Computed design of a minibinder against a Toprim domain-containing protein

The target is a Toprim domain-containing protein from Bacillota.

Target sequence: MGGKVIIVEGKTDAERLKSILAEPVTFVLTHGTPGPRALEAIEALRADEVYVFVDADFSGERIRRAVAEALPEARHLFTRKMYREIATTPLVHLAEVLMRAHFAVDLKAVRRAVEAEAEADPELRQALRRLYVRERRKPR

Starting binder sequence: QDEVERARRANAILLRHLDREEREEAERNEDGSPRQPFEHFLLFLMVVLDIADRGDVDFLDALERAAR

The two are predicted to dock like this:
Amino acid sequence: MGGKVIIVEGKTDAERLKSILAEPVTFVLTHGTPGPRALEAIEALRADEVYVFVDADFSGERIRRAVAEALPEARHLFTRKMYREIATTPLVHLAEVLMRAHFAVDLKAVRRAVEAEAEADPELRQALRRLYVRERRKPR
Amino acid sequence: QDEVERARRANAILLRHLDREEREEAERNEDGSPRQPFEHFLLFLMVVLDIADRGDVDFLDALERAAR
Repeated sequence: MGGKVIIVEGKTDAERLKSILAEPVTFVLTHGTPGPRALEAIEALRADEVYVFVDADFSGERIRRAVAEALPEARHLFTRKMYREIATTPLVHLAEVLMRAHFAVDLKAVRRAVEAEAEADPELRQALRRLYVRERRKPR
Repeated sequence: QDEVERARRANAILLRHLDREEREEAERNEDGSPRQPFEHFLLFLMVVLDIADRGDVDFLDALERAAR
């Protein structure tokens, strides 16, 4: 059975990534550093591609190391240095990371998610408004 | 399955645009101007939103127009 697997730390991380993906992806949630049984279960999925996308902290580093030892062909995804947690990374940046890793990303879903985030985040809403004003001044 | 293919085509167009913008920004940044890693993606997405909303146009078509 082929397909893509993403190893993430928690269900919220998986839900954020799933919300913008346009292709099926199997998520594996860790509960701390995966032990031999968890790593064997991941191998048993027989995925075409395995990815690790975890927070940039001590817990995430331990997870990456454990996976790298057991599954050396697994690919590691990273946010930019200024973002530590998937939960606090802008969905636009998560979409960029996924697209550069050759995942199909649903850009209409990204648009809807950004609009929803802007309703709850005045700073994001103001930034979007300034960008709209700048773009309207350019020829189309 | 067509929906996945349309998403991949849109993704490719957007990535090409972002790469072009990064190249142009690097040339300006030799002057010390700041780099804003996700603002270009956000800006381009907002342009596509504006085109699609104003014209009641298919999203992929709007994206292709904005990327030219």

Every effect described here rests on how a structure prediction model scored the interface, so structures and outcomes alike are computed, not measured.

The first design combined two substitutions, Asp19 to Met in helix 1 of the binder and Val47 to Leu in helix 2. Together they were expected to hurt, and the starting design remained the running best. Asp19 had formed a salt bridge with the target's Arg100, and Met19 hardly met that residue. Leu47 still packed against the target's Glu135, as Val47 had. The binder's Glu22 picked up a salt bridge with Arg100, which evidently did not make up the difference. The likely cost was the loss of a negative charge facing a positive one, though the pair was never separated.

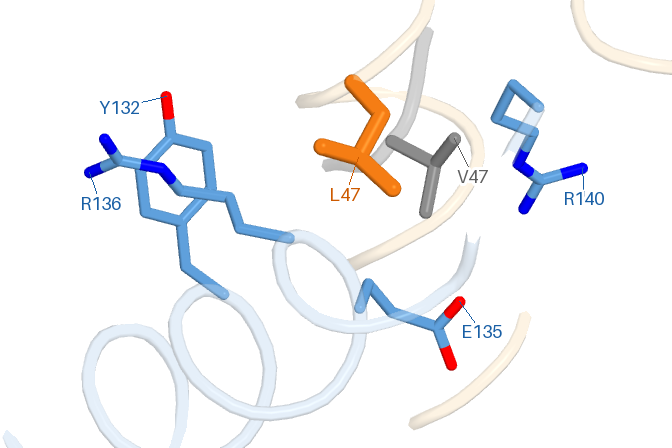
Close-up of Val47 to Leu, with the old side chain in gray, the new one in orange and the target's Tyr132, Glu135, Arg136 and Arg140 in blue. Here and below, any dashes link polar atoms that lie close in one sampled model; a bond that most other predictions lack is treated as absent in the text.

Next came Glu21 to Arg in helix 1 with Met46 to Phe in helix 2. Predicted affinity rose, and both substitutions were carried forward. Met46 had packed only against the target's Tyr132, whereas Phe46 reached Arg111, Val114, Glu115, Leu128 and Tyr132. Position 21 had no steady contact with the target before or after. The broader contact of the larger aromatic side chain probably accounts for much of the gain, but this design alone could not rule out a contribution from Arg21.

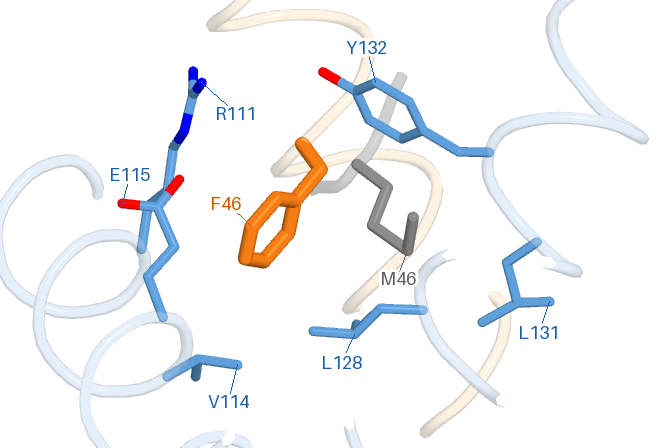
Close-up of Met46 to Phe beside the target's Arg111, Val114, Glu115, Leu128, Leu131 and Tyr132.

The third design changed one residue, Leu43 to Ala in helix 2. This was expected to help, and Ala43 joined the running best. Leu43 had packed against the target's Leu131 and Glu135, and the much smaller alanine kept both contacts. Around it, the binder's Arg21 gained a salt bridge with Glu135, Phe44 came to pack against Glu135, and Val47 against Arg136. There were losses too: Leu42 left Leu131, and Leu45 left Val110 and Arg111. One reading is that the smaller side chain gave its neighbors room to settle closer to the target.

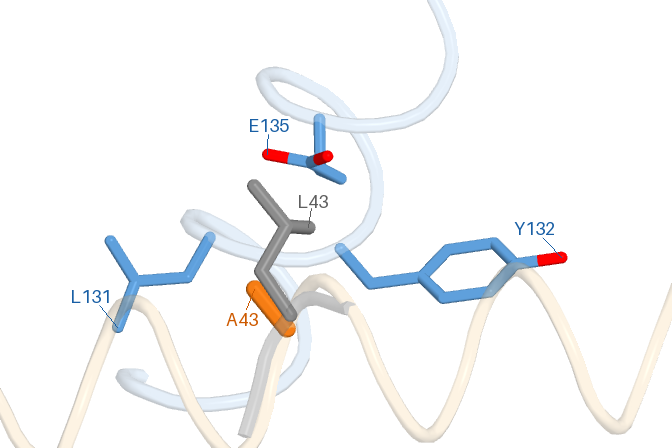
Close-up of Leu43 to Ala beside the target's Leu131, Tyr132 and Glu135.

Two phenylalanines were then changed together, Phe44 to Tyr in helix 2 and Phe59 to Tyr in helix 3. Predicted affinity fell, so the running best kept both phenylalanines. Phe44 had packed against the target's Glu135, a contact that Tyr44 nearly lost. Phe59 had packed against Leu107, and Tyr59 had no steady partner. Leu45 regained Val110 and Arg111, and Asp50 gained a salt bridge with Arg136, but the binder's Phe38 lost Arg80 and Tyr83. A polar hydroxyl may suit the greasy surroundings of Leu107 poorly, although the share of each substitution is unknown.

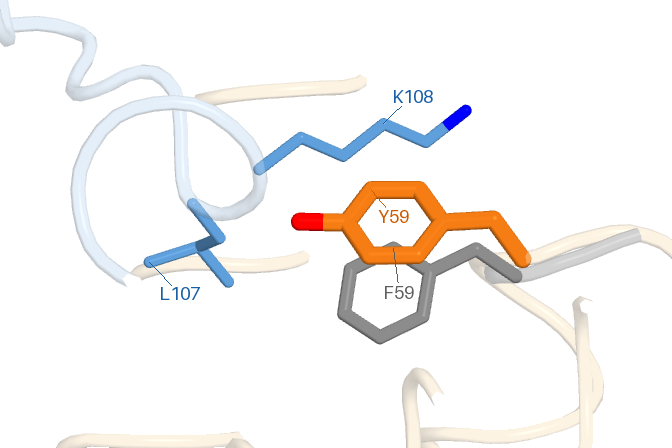
Close-up of Phe59 to Tyr beside the target's Leu107 and Lys108.

Gly55 to Glu, near the end of helix 2, was tried by itself. The model expected it to hurt, and Gly55 stayed. Neither residue had a steady contact with the target. What changed was elsewhere: Phe38, in the same helix, no longer packed against the target's Arg80, Tyr83 and His93. The contacts do not show how a substitution at position 55 would cause that.

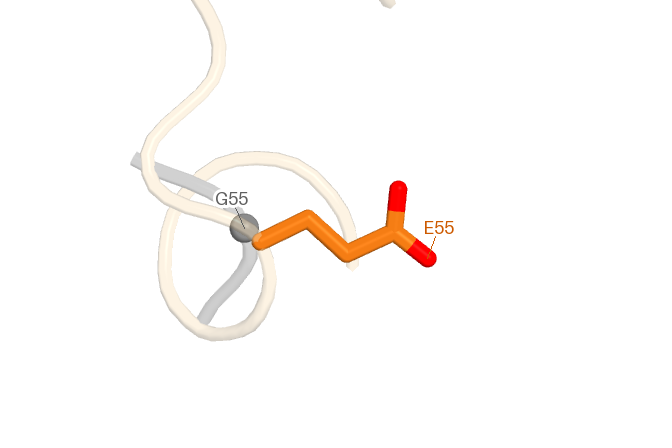
Close-up of Gly55 to Glu, with no target residue close enough to be drawn.

The following design carried Ala62 to Val in helix 3. Predicted affinity was essentially unchanged, and the running best kept its alanine. Position 62 had no steady contact with the target in either form, and no other contact changed. A slightly larger nonpolar side chain away from the interface seems to have mattered little.

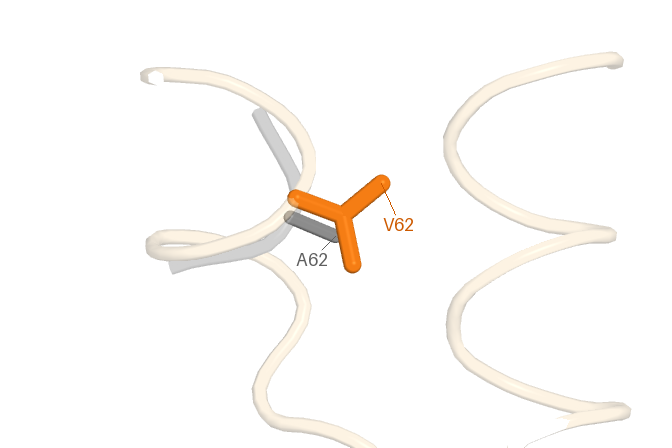
Close-up of Ala62 to Val, with no target residue close enough to be drawn.

Asp50 to Glu, in helix 2, tested a longer side chain of the same charge. It was expected to hurt, and Asp50 was retained. Both residues hydrogen-bonded to the target's Tyr132 and packed against it, so the direct contacts looked alike. The one recorded loss was Phe44's packing against Glu135. The extra length may fit less well here, but the contacts give only thin support for that.

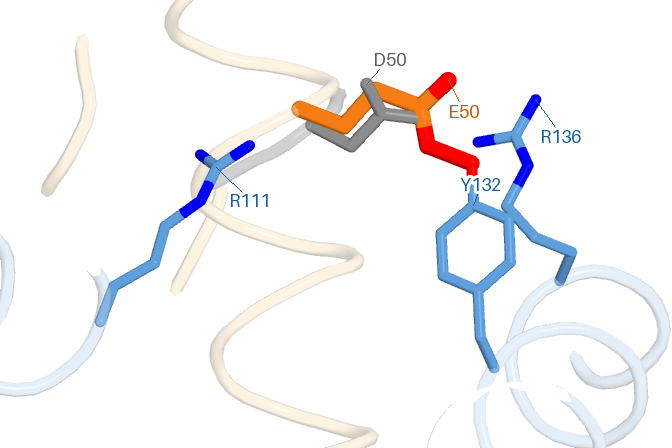
Close-up of Asp50 to Glu beside the target's Arg111, Tyr132 and Arg136.

Asn11 to Tyr in helix 1 was paired with Phe41 to Arg in helix 2. Predicted affinity fell sharply, and neither substitution was kept. Asn11 had packed against the target's Met99 and Val105 and hydrogen-bonded to the backbone of Val105. Phe41 had packed against Val92 and Met99. The model could not place either new side chain with confidence, so there are no new contacts to interpret. A charged arginine in place of a phenylalanine between Val92 and Met99 is a plausible cause, yet the larger residue at position 11 could be equally to blame.

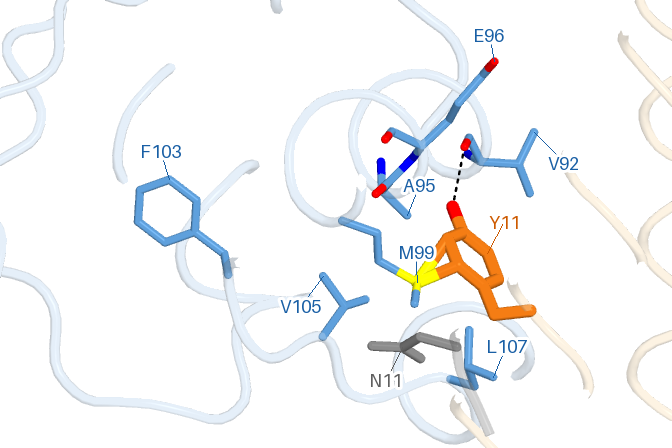
Close-up of Asn11 to Tyr beside the target's Val92, Ala95, Glu96, Met99, Phe103, Val105 and Leu107.

Helix 2 was changed again with Asp50 to Tyr and Arg54 to Glu. The pair was expected to hurt, leaving the running best as it was. Asp50 had hydrogen-bonded to and packed against the target's Tyr132, while Tyr50 packed against Arg136 instead. Arg54 had sat near Arg136, positive beside positive, and Glu54 formed a salt bridge with it. That seemingly favorable exchange did not rescue the design. The whole binder also shifted on the target, and Phe38 lost Arg80, Tyr83 and His93. Losing the acid at position 50 may have outweighed the new salt bridge, but the shift makes this uncertain.

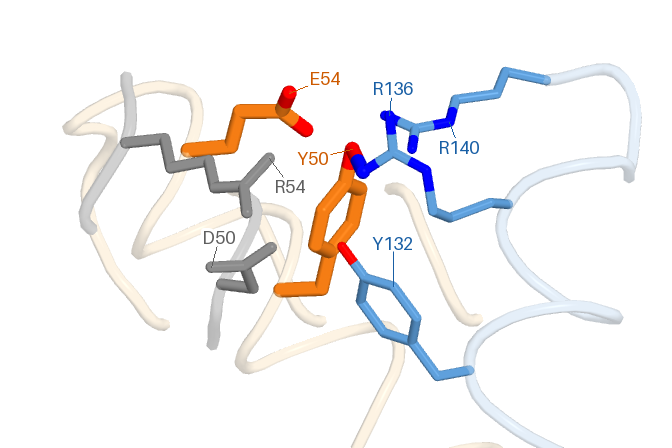
Close-up of Asp50 to Tyr and Arg54 to Glu beside the target's Tyr132, Arg136 and Arg140.

Ala66 to Ile was a single substitution in helix 3. It brought a large drop in predicted affinity, and Ala66 stayed. The alanine had only grazed the target's Arg140, and the isoleucine had no steady contact at all. Phe38 also lost Tyr83. These small changes do not explain so large an effect.

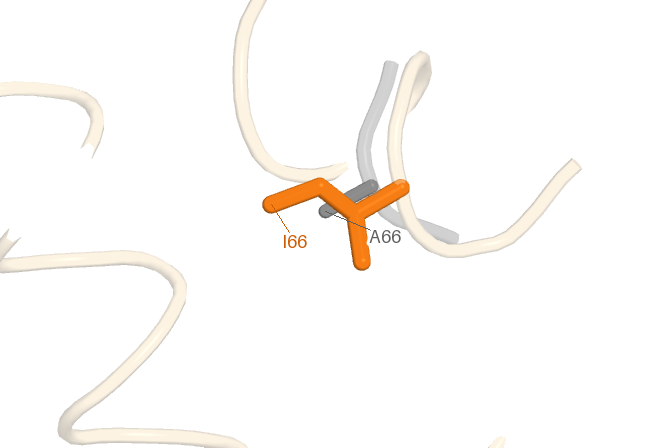
Close-up of Ala66 to Ile, with no target residue close enough to be drawn.

Leu14 to Phe in helix 1 was combined with Phe46 to Met in helix 2, the latter restoring the starting residue at position 46. Predicted affinity fell, and the running best was unchanged. Phe14 packed against the target's Met99 and Leu107 just as Leu14 had. Phe46 had packed against Arg111, Val114 and Glu115, but Met46 made only light contact with Arg111 and Tyr132. Phe41 gained Glu96 and Leu107, and Leu45 gained Val110, while Phe44 lost Glu135 and Leu49 lost Lys108. The weaker contact at position 46 is the likelier problem, though Phe14 was not tested alone.

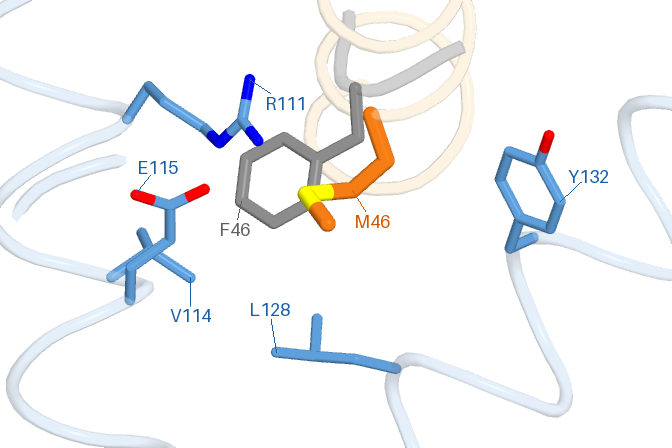
Close-up of Phe46 to Met beside the target's Arg111, Val114, Glu115, Leu128 and Tyr132.

Asp53 to Phe, also in helix 2, came next by itself. It was expected to hurt badly, and Asp53 was kept. The aspartate had formed a salt bridge with the target's Arg111, and Phe53 found no steady partner. The binder shifted on the target, and Val4 lost Glu23 while Asn11 lost both its packing against Val105 and its hydrogen bond to that residue's backbone. New contacts, including a salt bridge from Glu22 to Arg100, did not compensate. Removing the negative charge opposite Arg111 probably contributed.

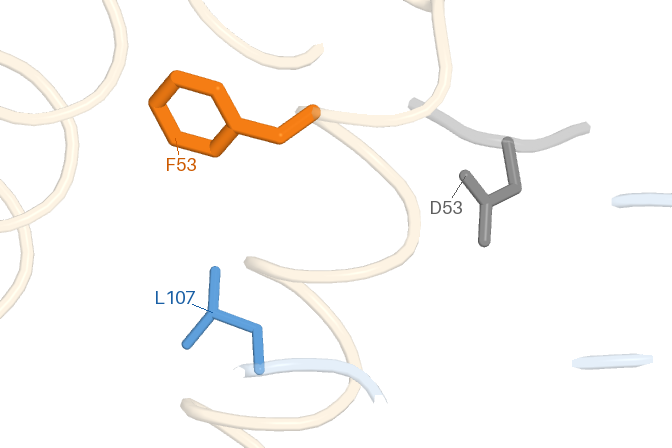
Close-up of Asp53 to Phe, with the old binder laid onto the new pose, beside the target's Leu107.

Phe46 to Ile then tested position 46 alone. Predicted affinity fell, so Phe46 remained. The phenylalanine's packing against the target's Arg111, Val114 and Glu115 gave way to packing against Tyr132 only. Phe38 also lost Tyr83. Isoleucine is nonpolar too, so hydrophobicity alone seems insufficient here; the size or aromatic character of phenylalanine appears to matter.

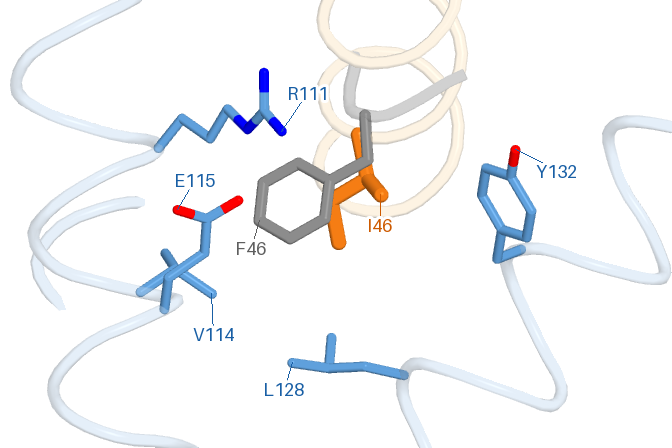
Close-up of Phe46 to Ile beside the target's Arg111, Val114, Glu115, Leu128 and Tyr132.

Phe38 to Asn, toward the start of helix 2, was another single substitution. The model expected it to hurt, and Phe38 stayed in the running best. Phe38 had packed against the target's Arg80, Tyr83, Val92 and His93, whereas Asn38 kept only Val92 and His93. Leu45 gained Arg111 and Asp50 gained a salt bridge with Arg136, but Phe44 lost Glu135. A small polar side chain probably covers this patch less well than a large aromatic one.

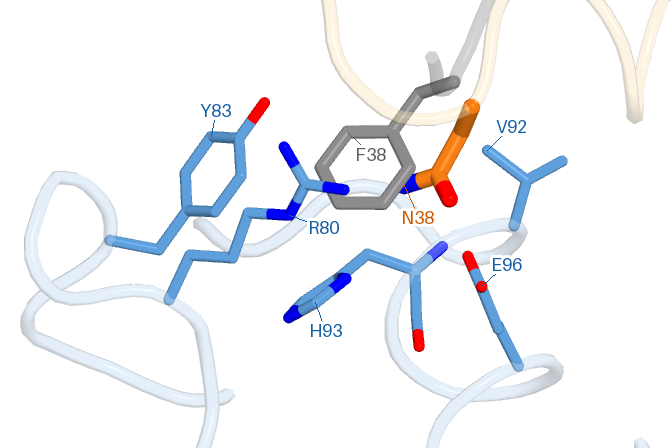
Close-up of Phe38 to Asn beside the target's Arg80, Tyr83, Val92, His93 and Glu96.

Leu18 to Phe, in helix 1, replaced a residue that had no steady contact with the target. Predicted affinity rose, and Phe18 was carried forward. The new ring only skimmed the target's Glu96 and Arg100. Nearby in the interface, Phe38 gained Glu96, Glu39 gained Leu128 and His40 gained Leu131. In exchange, Leu14 lost Met99, Phe38 lost Tyr83 and Ala43 lost Glu135. The benefit may be largely indirect, since the direct contact is so slight.

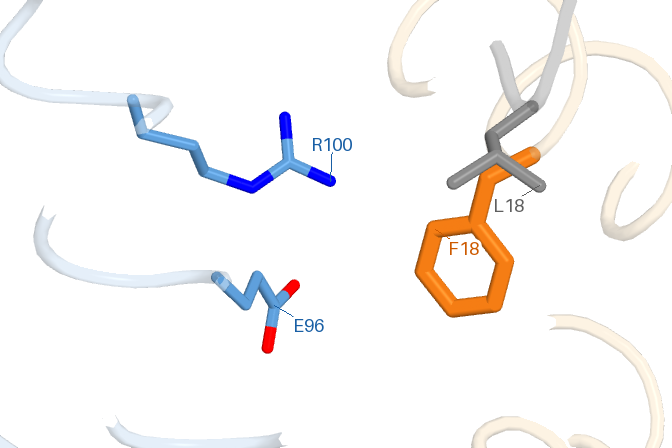
Close-up of Leu18 to Phe beside the target's Glu96 and Arg100.

Phe38 to Asn returned, this time with Ile51 to Arg, both in helix 2. Predicted affinity dropped steeply, and the running best was left intact. Phe38 now packed against the target's Arg80, Val92, His93 and Glu96, and Ile51 lightly touched Arg136 and Arg140. Neither replacement could be placed with confidence. Putting a positive charge near two arginines was probably unfavorable, on top of losing the phenylalanine, but the two effects cannot be cleanly divided.

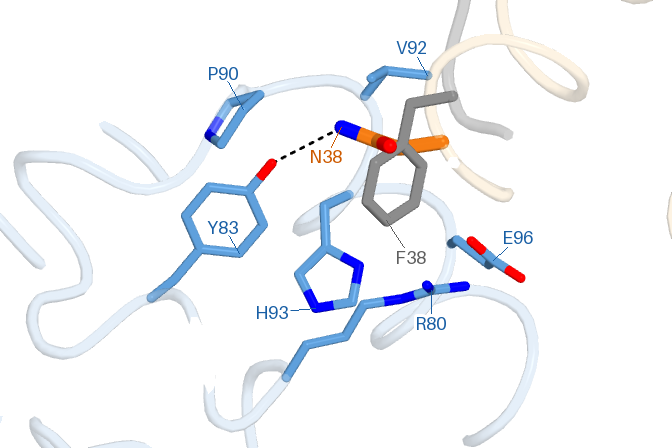
Close-up of Phe38 to Asn beside the target's Arg80, Tyr83, Pro90, Val92, His93 and Glu96.

The overall best was therefore the design carrying Leu18 to Phe, Glu21 to Arg, Leu43 to Ala and Met46 to Phe, with a predicted affinity far above that of the starting design and a confidently modelled interface.

Final binder sequence: QDEVERARRANAILLRHFDRREREEAERNEDGSPRQPFEHFLAFLFVVLDIADRGDVDFLDALERAAR

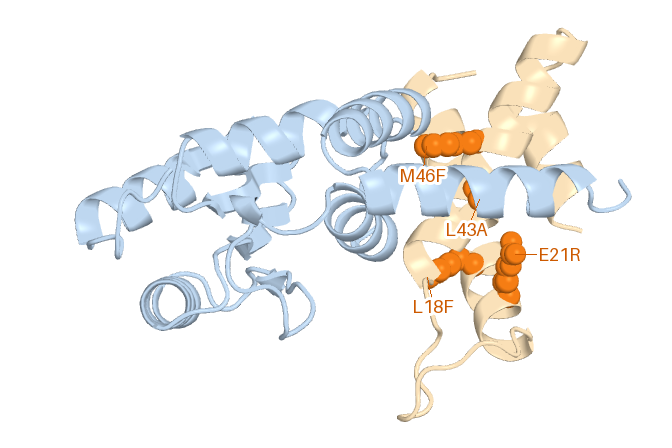
The whole final complex, with the target in pale blue, the binder in pale orange and the side chains that differ from the start as orange spheres.

For this target, the predictions favor a binder whose second helix supplies large nonpolar side chains. Position 46 is the best supported: phenylalanine was favored over isoleucine alone and over methionine in paired designs. Phenylalanine was also favored over asparagine at position 38, where it covers Arg80, Val92, His93 and Glu96. Phe41, against Val92 and Met99, looks worth keeping, though arginine was tried there only alongside another change. Bigger is not always better: alanine was favored over leucine at position 43.

The target's arginines call for acidic partners. The predictions favor aspartate at position 50, near Arg111 and Tyr132, over even glutamate, and at position 53 over phenylalanine. Asp19, opposite Arg100, is probably useful as well, though its loss was tested only in a pair. Basic side chains suit the target's acids instead, as with Arg8 at Glu23 and Arg21 at Glu135.

What to avoid, on these predictions, is a polar residue in place of Phe38, loss of the acids at positions 50 and 53, and probably added positive charge near Arg136 and Arg140. Positions with little or no contact still need care: glutamate at 55 and isoleucine at 66 were both disfavored, while valine at 62 made no real difference.